User: The target is the protein component of ribonuclease P from a Peptococcaceae bacterium, and the binder is a 66-residue minibinder.

Target: MWPYLCIEGVLLLKKQYRLRKNNDFKRVYEGKVSIPAGTLVLYVLKTQRKGPPRIGISVSKRVGNSVVRNRARRRLREAMRPYLELLPYGMDLIIIGRVRIAEASFSQIQKDLSRVLSRSGCLGK

Starting binder: HGEEEDFDEFSLEELREIAEVLEEELRELEEKGEKSKEDRKEIRYLRFIIRNIKEDIKEREEEESQ

The two are predicted to dock like this:
Amino acid sequence: MWPYLCIEGVLLLKKQYRLRKNNDFKRVYEGKVSIPAGTLVLYVLKTQRKGPPRIGISVSKRVGNSVVRNRARRRLREAMRPYLELLPYGMDLIIIGRVRIAEASFSQIQKDLSRVLSRSGCLGK
Amino acid sequence: HGEEEDFDEFSLEELREIAEVLEEELRELEEKGEKSKEDRKEIRYLRFIIRNIKEDIKEREEEESQ
């Protein structure tokens, strides 16, 4: 059953075809692996897996207690959601929330995430 | 069920595999003879990332044992 892909599959497939251009794909693999920003660090895990991208979200223990960390984790998931369909297959992303995330606005988290994803070269155009 | 179709968090088993991969990458950088400023920065961030992943693994293991 394809409820996820049937709803959004056509757009994802078209973006996946654009990522098959050698020049764009080569730039992604030659990019940085750890990319920091004020509220988070992005790590792009280079894999040989052919499945859809996976995203792991973690929040540093220094951010606060479990309530504070779970809130930060939820906000990172929300900020990341628009980018899911832009990520190429065979790529895993790890996002770690840093101490500043506890007091950051959602807008600041979005700006930091956009910046690190752009610098990583993991997004299609 | 849609939990597998979200942009899912890594499973506990996947986190363990990722930690192993990252530890190998860290070892390769640490064993490099000449390290650039970028190499030294990457080592610091890899250590930060690995520590946080291992802490997540420990927390999940404790939750599953309860």

Where does the binder sit?

Model: Its two helices lie against the target's sheet, around Y43, I94 and I96, while its N-terminal loop reaches the strand bearing I55 and the helix bearing R77. All structures and outcomes here are computed, and none comes from an assay.

User: The first trial is E9Y, in the binder's loop, where E9 packs against target R77 and forms a salt bridge with it. Does the model say this compromises recognition?

Model: Yes, predicted recognition is compromised, so the starting binder remains the working design. The variant has no reliable pose. Tyrosine cannot replace the charge pairing, which this arrangement of the loop may depend on.

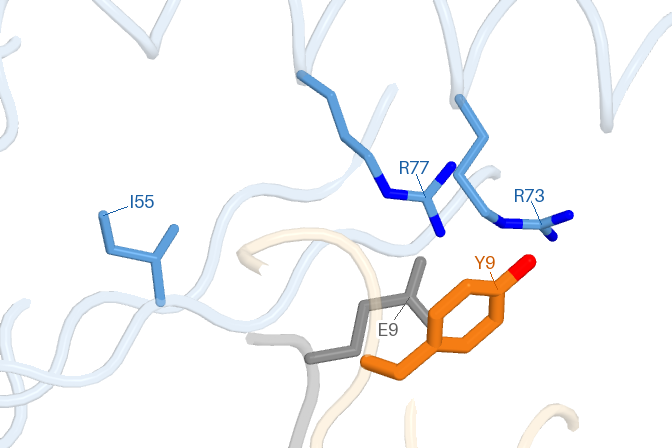
E9Y is laid onto the earlier pose near target I55, R73 and R77, with the old side chain gray, the new one orange and target residues blue. The close-ups each come from a single predicted structure, whose polar contacts are dashed; the text goes by what most predictions agree on, which may be fewer bonds.

User: Next is F7P/D8F/I49S. In the loop, F7 rests on target I55, I57, R77 and L84, and D8 grazes I55. In the second helix, I49 lies against target V41, Y43 and I96. Is the combination neutral for binding?

Model: No, it brings a large predicted gain and becomes the working design. The pose shifts. P7 makes a backbone hydrogen bond with target I55, while F8 settles against I55, I57, R77, M80 and L84. S49 hydrogen-bonds to target Y43 and still touches I96. Moving the aromatic ring along one position plausibly lets the loop both fill a hydrophobic patch and pair with the strand, but no single mutation can take the credit.

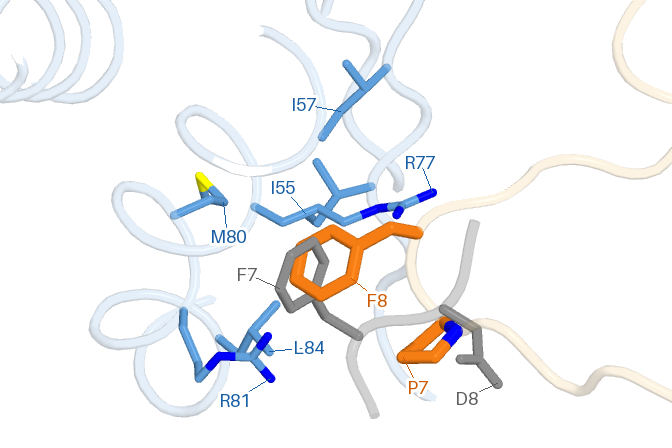
F7P and D8F are shown with target I55, I57, R77, M80, R81 and L84.

User: What verdict would you give L46V? This second-helix leucine only brushes target V33, S34 and Y43.

Model: Unfavourable; predicted binding falls sharply, and leucine stays. V46 grazes V33 and Y43, the pose shifts, and binder E42 loses its hydrogen bond to the backbone of target S34. Such light contacts at position 46 hardly explain the drop, though valine's weaker preference for helices may contribute.

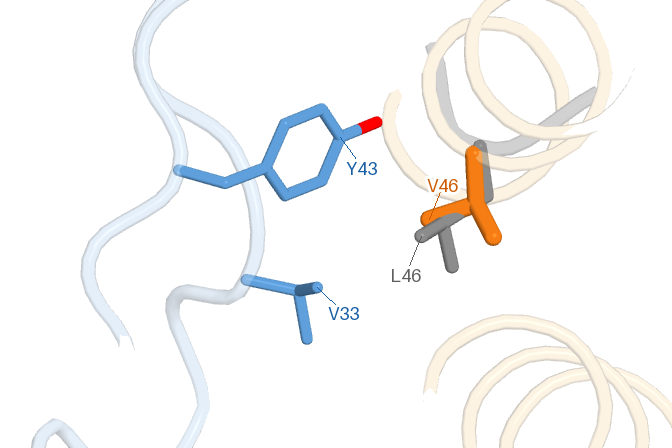
L46V is shown near target V33 and Y43, with the old binder laid onto the new pose.

User: In the same helix, F48 packs against target S60, I96 and R98. Does F48L compromise recognition?

Model: Yes, severely in the prediction, so F48 is kept. Leucine makes no consistent contact with the target. A broad, flat ring probably spans these residues in a way the smaller, branched side chain cannot.

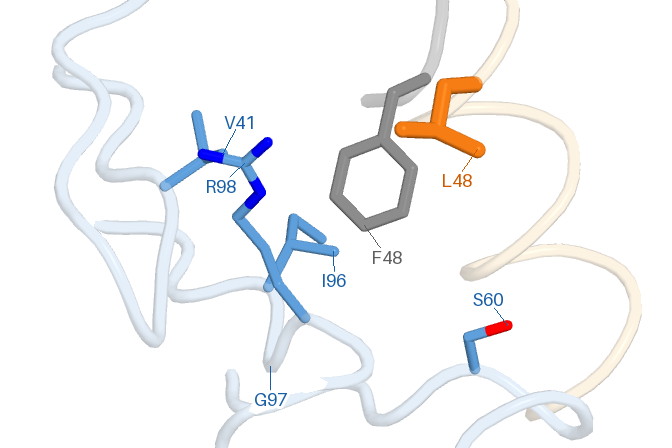
F48L is shown with target V41, S60, I96, G97 and R98.

User: Back in the loop, P7 has its backbone hydrogen bond with target I55. Is P7A neutral?

Model: No, it is predicted to be strongly detrimental and is dropped. The pose shifts, the bond disappears, and A7 merely skims target W2 and I55. Proline restricts backbone rotation, so it likely holds the loop in a shape suited to pairing with the strand.

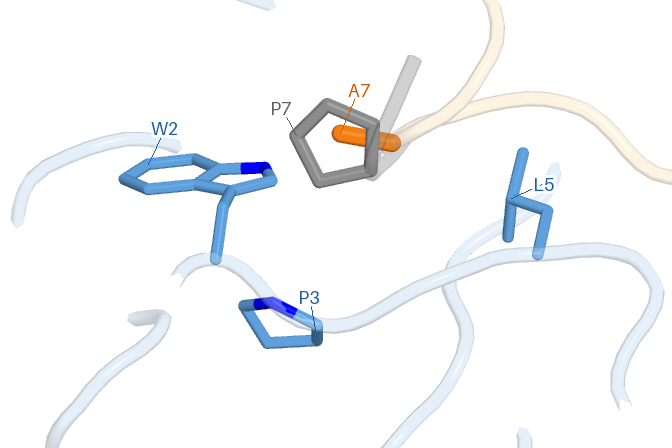
P7A is shown with target W2, P3 and L5.

User: Binder D56, in the second helix, touches target S58 and hydrogen-bonds to it. What is the verdict on D56S?

Model: Very unfavourable; predicted binding goes down and D56 stays. No dependable pose emerges. Serine can also form hydrogen bonds, but it is shorter and uncharged, perhaps a poor substitute for a carboxylate on this basic surface.

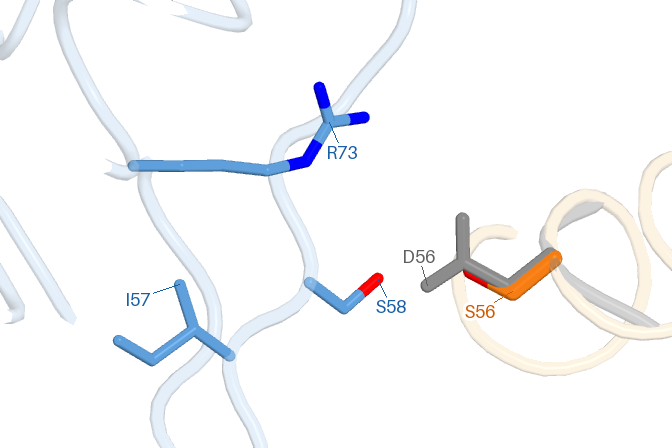
D56S is laid onto the earlier pose beside target I57, S58 and R73.

User: Now E9Y is tried on the current working design, where E9 just grazes target R54 and I55. Does it compromise recognition?

Model: No, predicted recognition improves, and Y9 joins the working design. Its backbone hydrogen-bonds to target R54. In the first trial this mutation removed a salt bridge, but the rearranged loop has none there to lose, which may explain the reversal. The new bond uses the backbone, so the ring's own role is unclear.

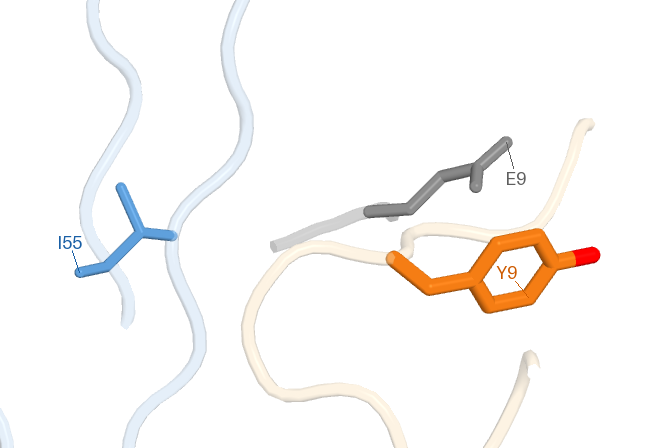
E9Y is shown beside target I55.

User: E42, in the second helix, lies against target K32 and S34. It hydrogen-bonds to the backbone of V33 and S34, and to the S34 side chain. Is E42R neutral?

Model: No, the model finds it highly detrimental, and E42 is retained. R42 makes only glancing contact with K32, S34 and Y43. Arginine cannot accept hydrogen bonds as a carboxylate does and brings positive charge near K32, so it probably releases this target loop.

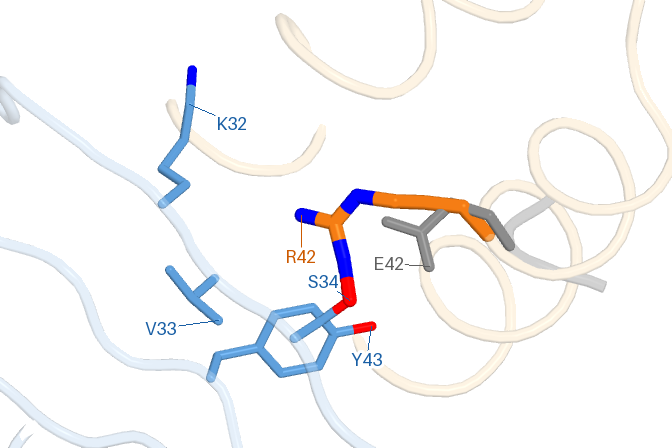
E42R is shown with target K32, V33, S34 and Y43.

User: How would you judge F10H/E25W/R51D? Loop residue F10 packs against target R54, I55, G56, D92 and I94. E25, in the first helix, pairs with target R27 and touches V33. R51, in the second, sits near the like-charged target R62.

Model: Unfavourable; predicted binding drops steeply, and none is kept. The pose shifts, H10 packs only against G56, and binder P7 loses its bond to target I55. W25 spreads over target K32, V33, S34, Y43 and L45, while D51 hardly reaches R62. Losing the hydrophobic F10 ring is a plausible cause, but this trial cannot separate the mutations.

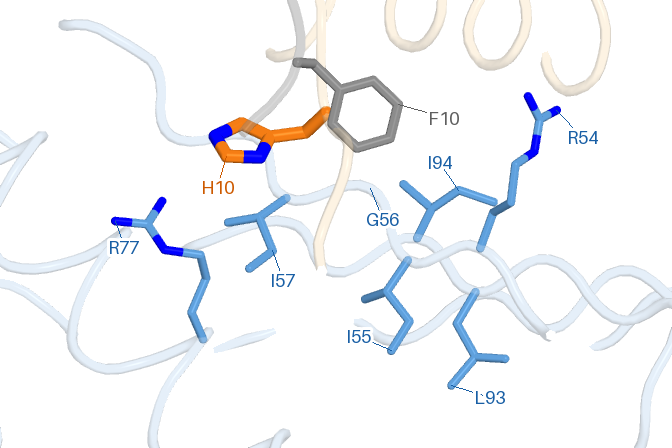
F10H is shown with target R54, I55, G56, I57, R77, L93 and I94.

User: N52, in the second helix, hydrogen-bonds to target S58 and S60 and rests on S60 and I96. Does N52T compromise recognition?

Model: No, recognition is predicted to improve, and T52 enters the working design. It packs against target S58, V59, S60 and I96, and binder E55 gains a hydrogen bond to the backbone of target K61. A compact side chain with a methyl group seems to fit well enough to outweigh the lost hydrogen bonds.

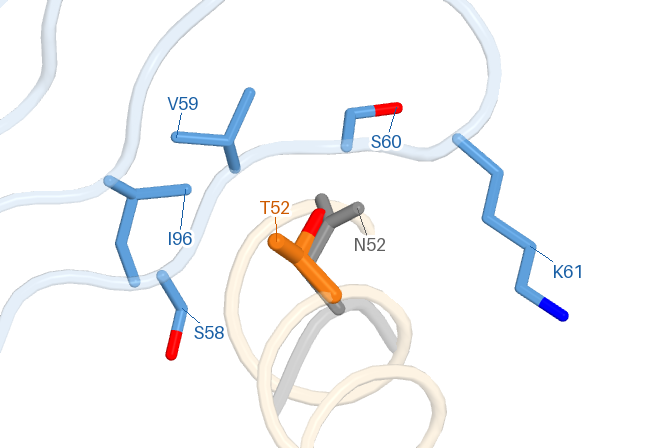
N52T is shown with target S58, V59, S60, K61 and I96.

User: Binder E25 now only brushes target V33. Is E25R neutral?

Model: Yes, about neutral in the prediction, so the working design is unchanged. R25 lies against target K32. Tolerating a charge reversal suggests that this position contributes little.

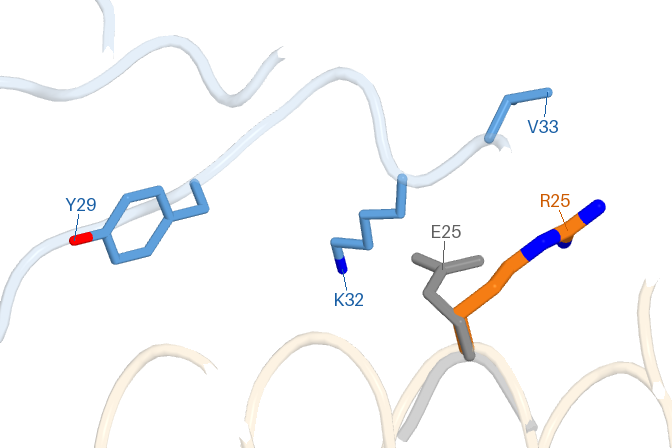
E25R is shown with target Y29, K32 and V33.

User: What about E55D? In the second helix, E55 packs against target K61 and hydrogen-bonds to its backbone.

Model: Neutral; predicted binding is essentially flat, and E55 stays. The shorter aspartate still touches K61 but loses the hydrogen bond, which therefore appears dispensable.

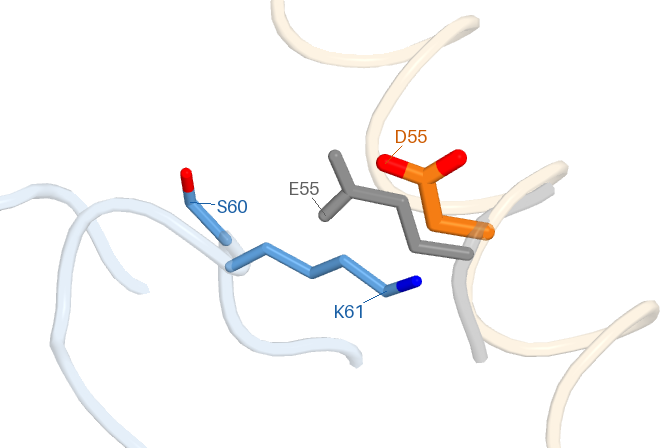
E55D is shown with target S60 and K61.

User: L22, in the first helix, rests on target Y43. Does L22F compromise recognition?

Model: Yes, computed recognition is weaker, and leucine remains. F22 reaches target K32 and L45 as well as Y43, but binder E42 gives up its hydrogen bonds to target S34 and forms a salt bridge with K32. The bulkier ring may gain its contacts by disturbing a more useful set nearby.

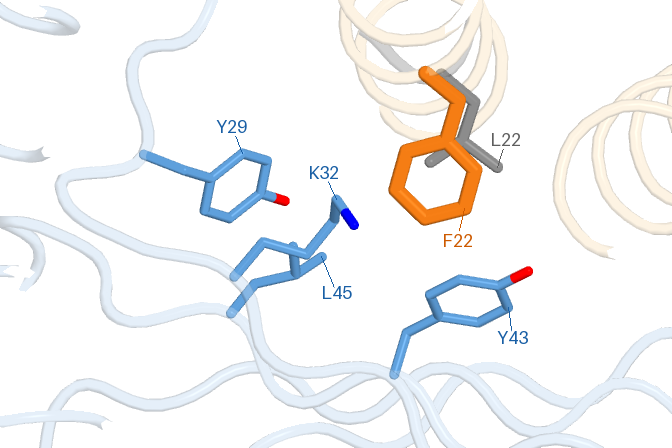
L22F is shown with target Y29, K32, Y43 and L45.

User: Next is F8D/E17N/T52E. F8 packs against target I55, I57, R77, M80, R81 and L84. E17, in the first helix, has no stable contact, and T52 lies against target S58, V59, S60 and I96. Is this neutral?

Model: No, it causes a large predicted loss and is set aside. The binder takes a different pose. D8 hydrogen-bonds to target S58 and V59 and pairs with R73, N17 skims S66 and V67, and E52 forms salt bridges with R18 and R77. Putting charges at two closely packed positions probably undoes the original fit, though the individual effects are unknown.

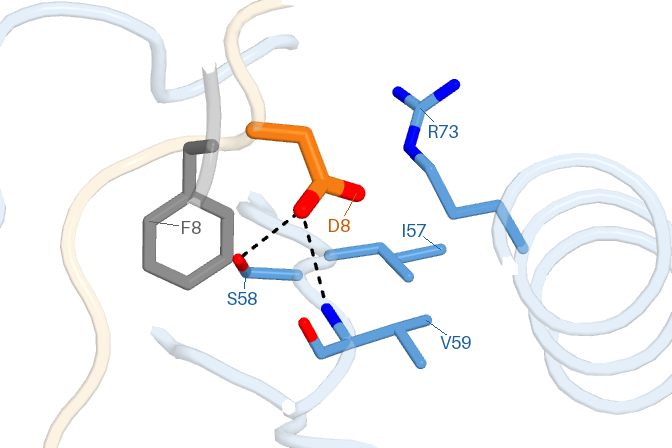
F8D is shown with target I57, S58, V59 and R73, with the old binder laid onto the new pose.

User: Binder V21, in the first helix, makes no lasting contact with the target. What verdict does V21I get?

Model: Neutral; predicted binding holds about level, and V21 stays. Isoleucine makes no lasting contact either, so its extra carbon apparently finds nothing to grip.

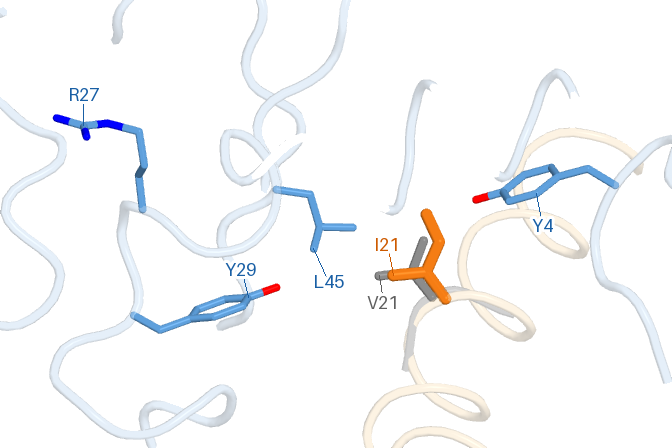
V21I is shown with target Y4, R27, Y29 and L45.

User: E25G removes the side chain that brushes target V33. Does that compromise recognition?

Model: No, predicted recognition is essentially unaffected, and the working design keeps E25. Glycine has no consistent target contact. Together with E25R, this suggests that the side chain here matters little.

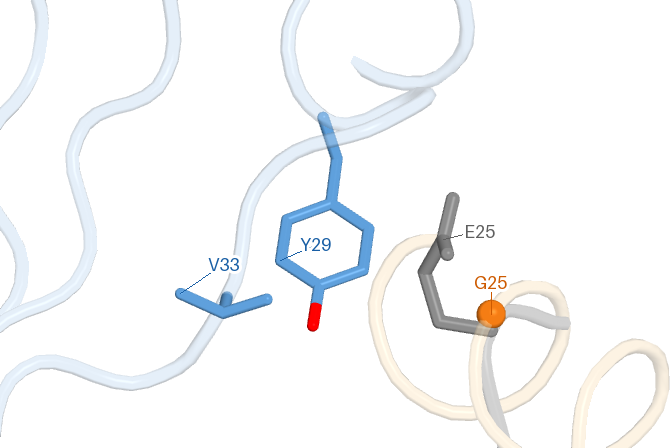
E25G is shown with target Y29 and V33.

User: Which design is best overall?

Model: The one carrying F7P/D8F/E9Y/I49S/N52T. It is predicted to bind far better than the start, with a confidently modelled interface.

Its sequence: HGEEEDPFYFSLEELREIAEVLEEELRELEEKGEKSKEDRKEIRYLRFSIRTIKEDIKEREEEESQ

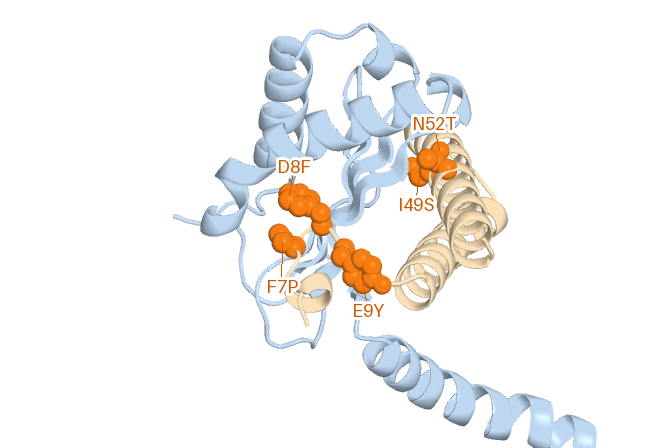
The final complex has the target in pale blue, the binder in pale orange and the side chains that differ from the start as orange spheres.

User: So what does this target want from a binder?

Model: The predictions favour a constrained loop along the target's I55 strand, with proline at binder position 7. Beside it, F8 covers the patch around target I57, M80 and L84, and F10 lies over G56 and I94, although neither was changed alone. Tyrosine at 9 helps only in the rearranged loop.

In the second helix, they favour an aromatic ring at 48 against target I96 and R98, a compact threonine at 52, leucine at 46, and carboxylates at 42 and 56 to bond with target S34 and S58. S49 bonds to target Y43, but its separate contribution is unknown. Positions 21, 25 and 55 tolerate the substitutions tried.

The models argue against a flexible alanine at 7, extra bulk at 22, positive charge at 42 and smaller side chains at 46, 48 or 56. They also caution against trading the packing at 8, 10 and 52 for polar or charged groups, even on a target so rich in arginine.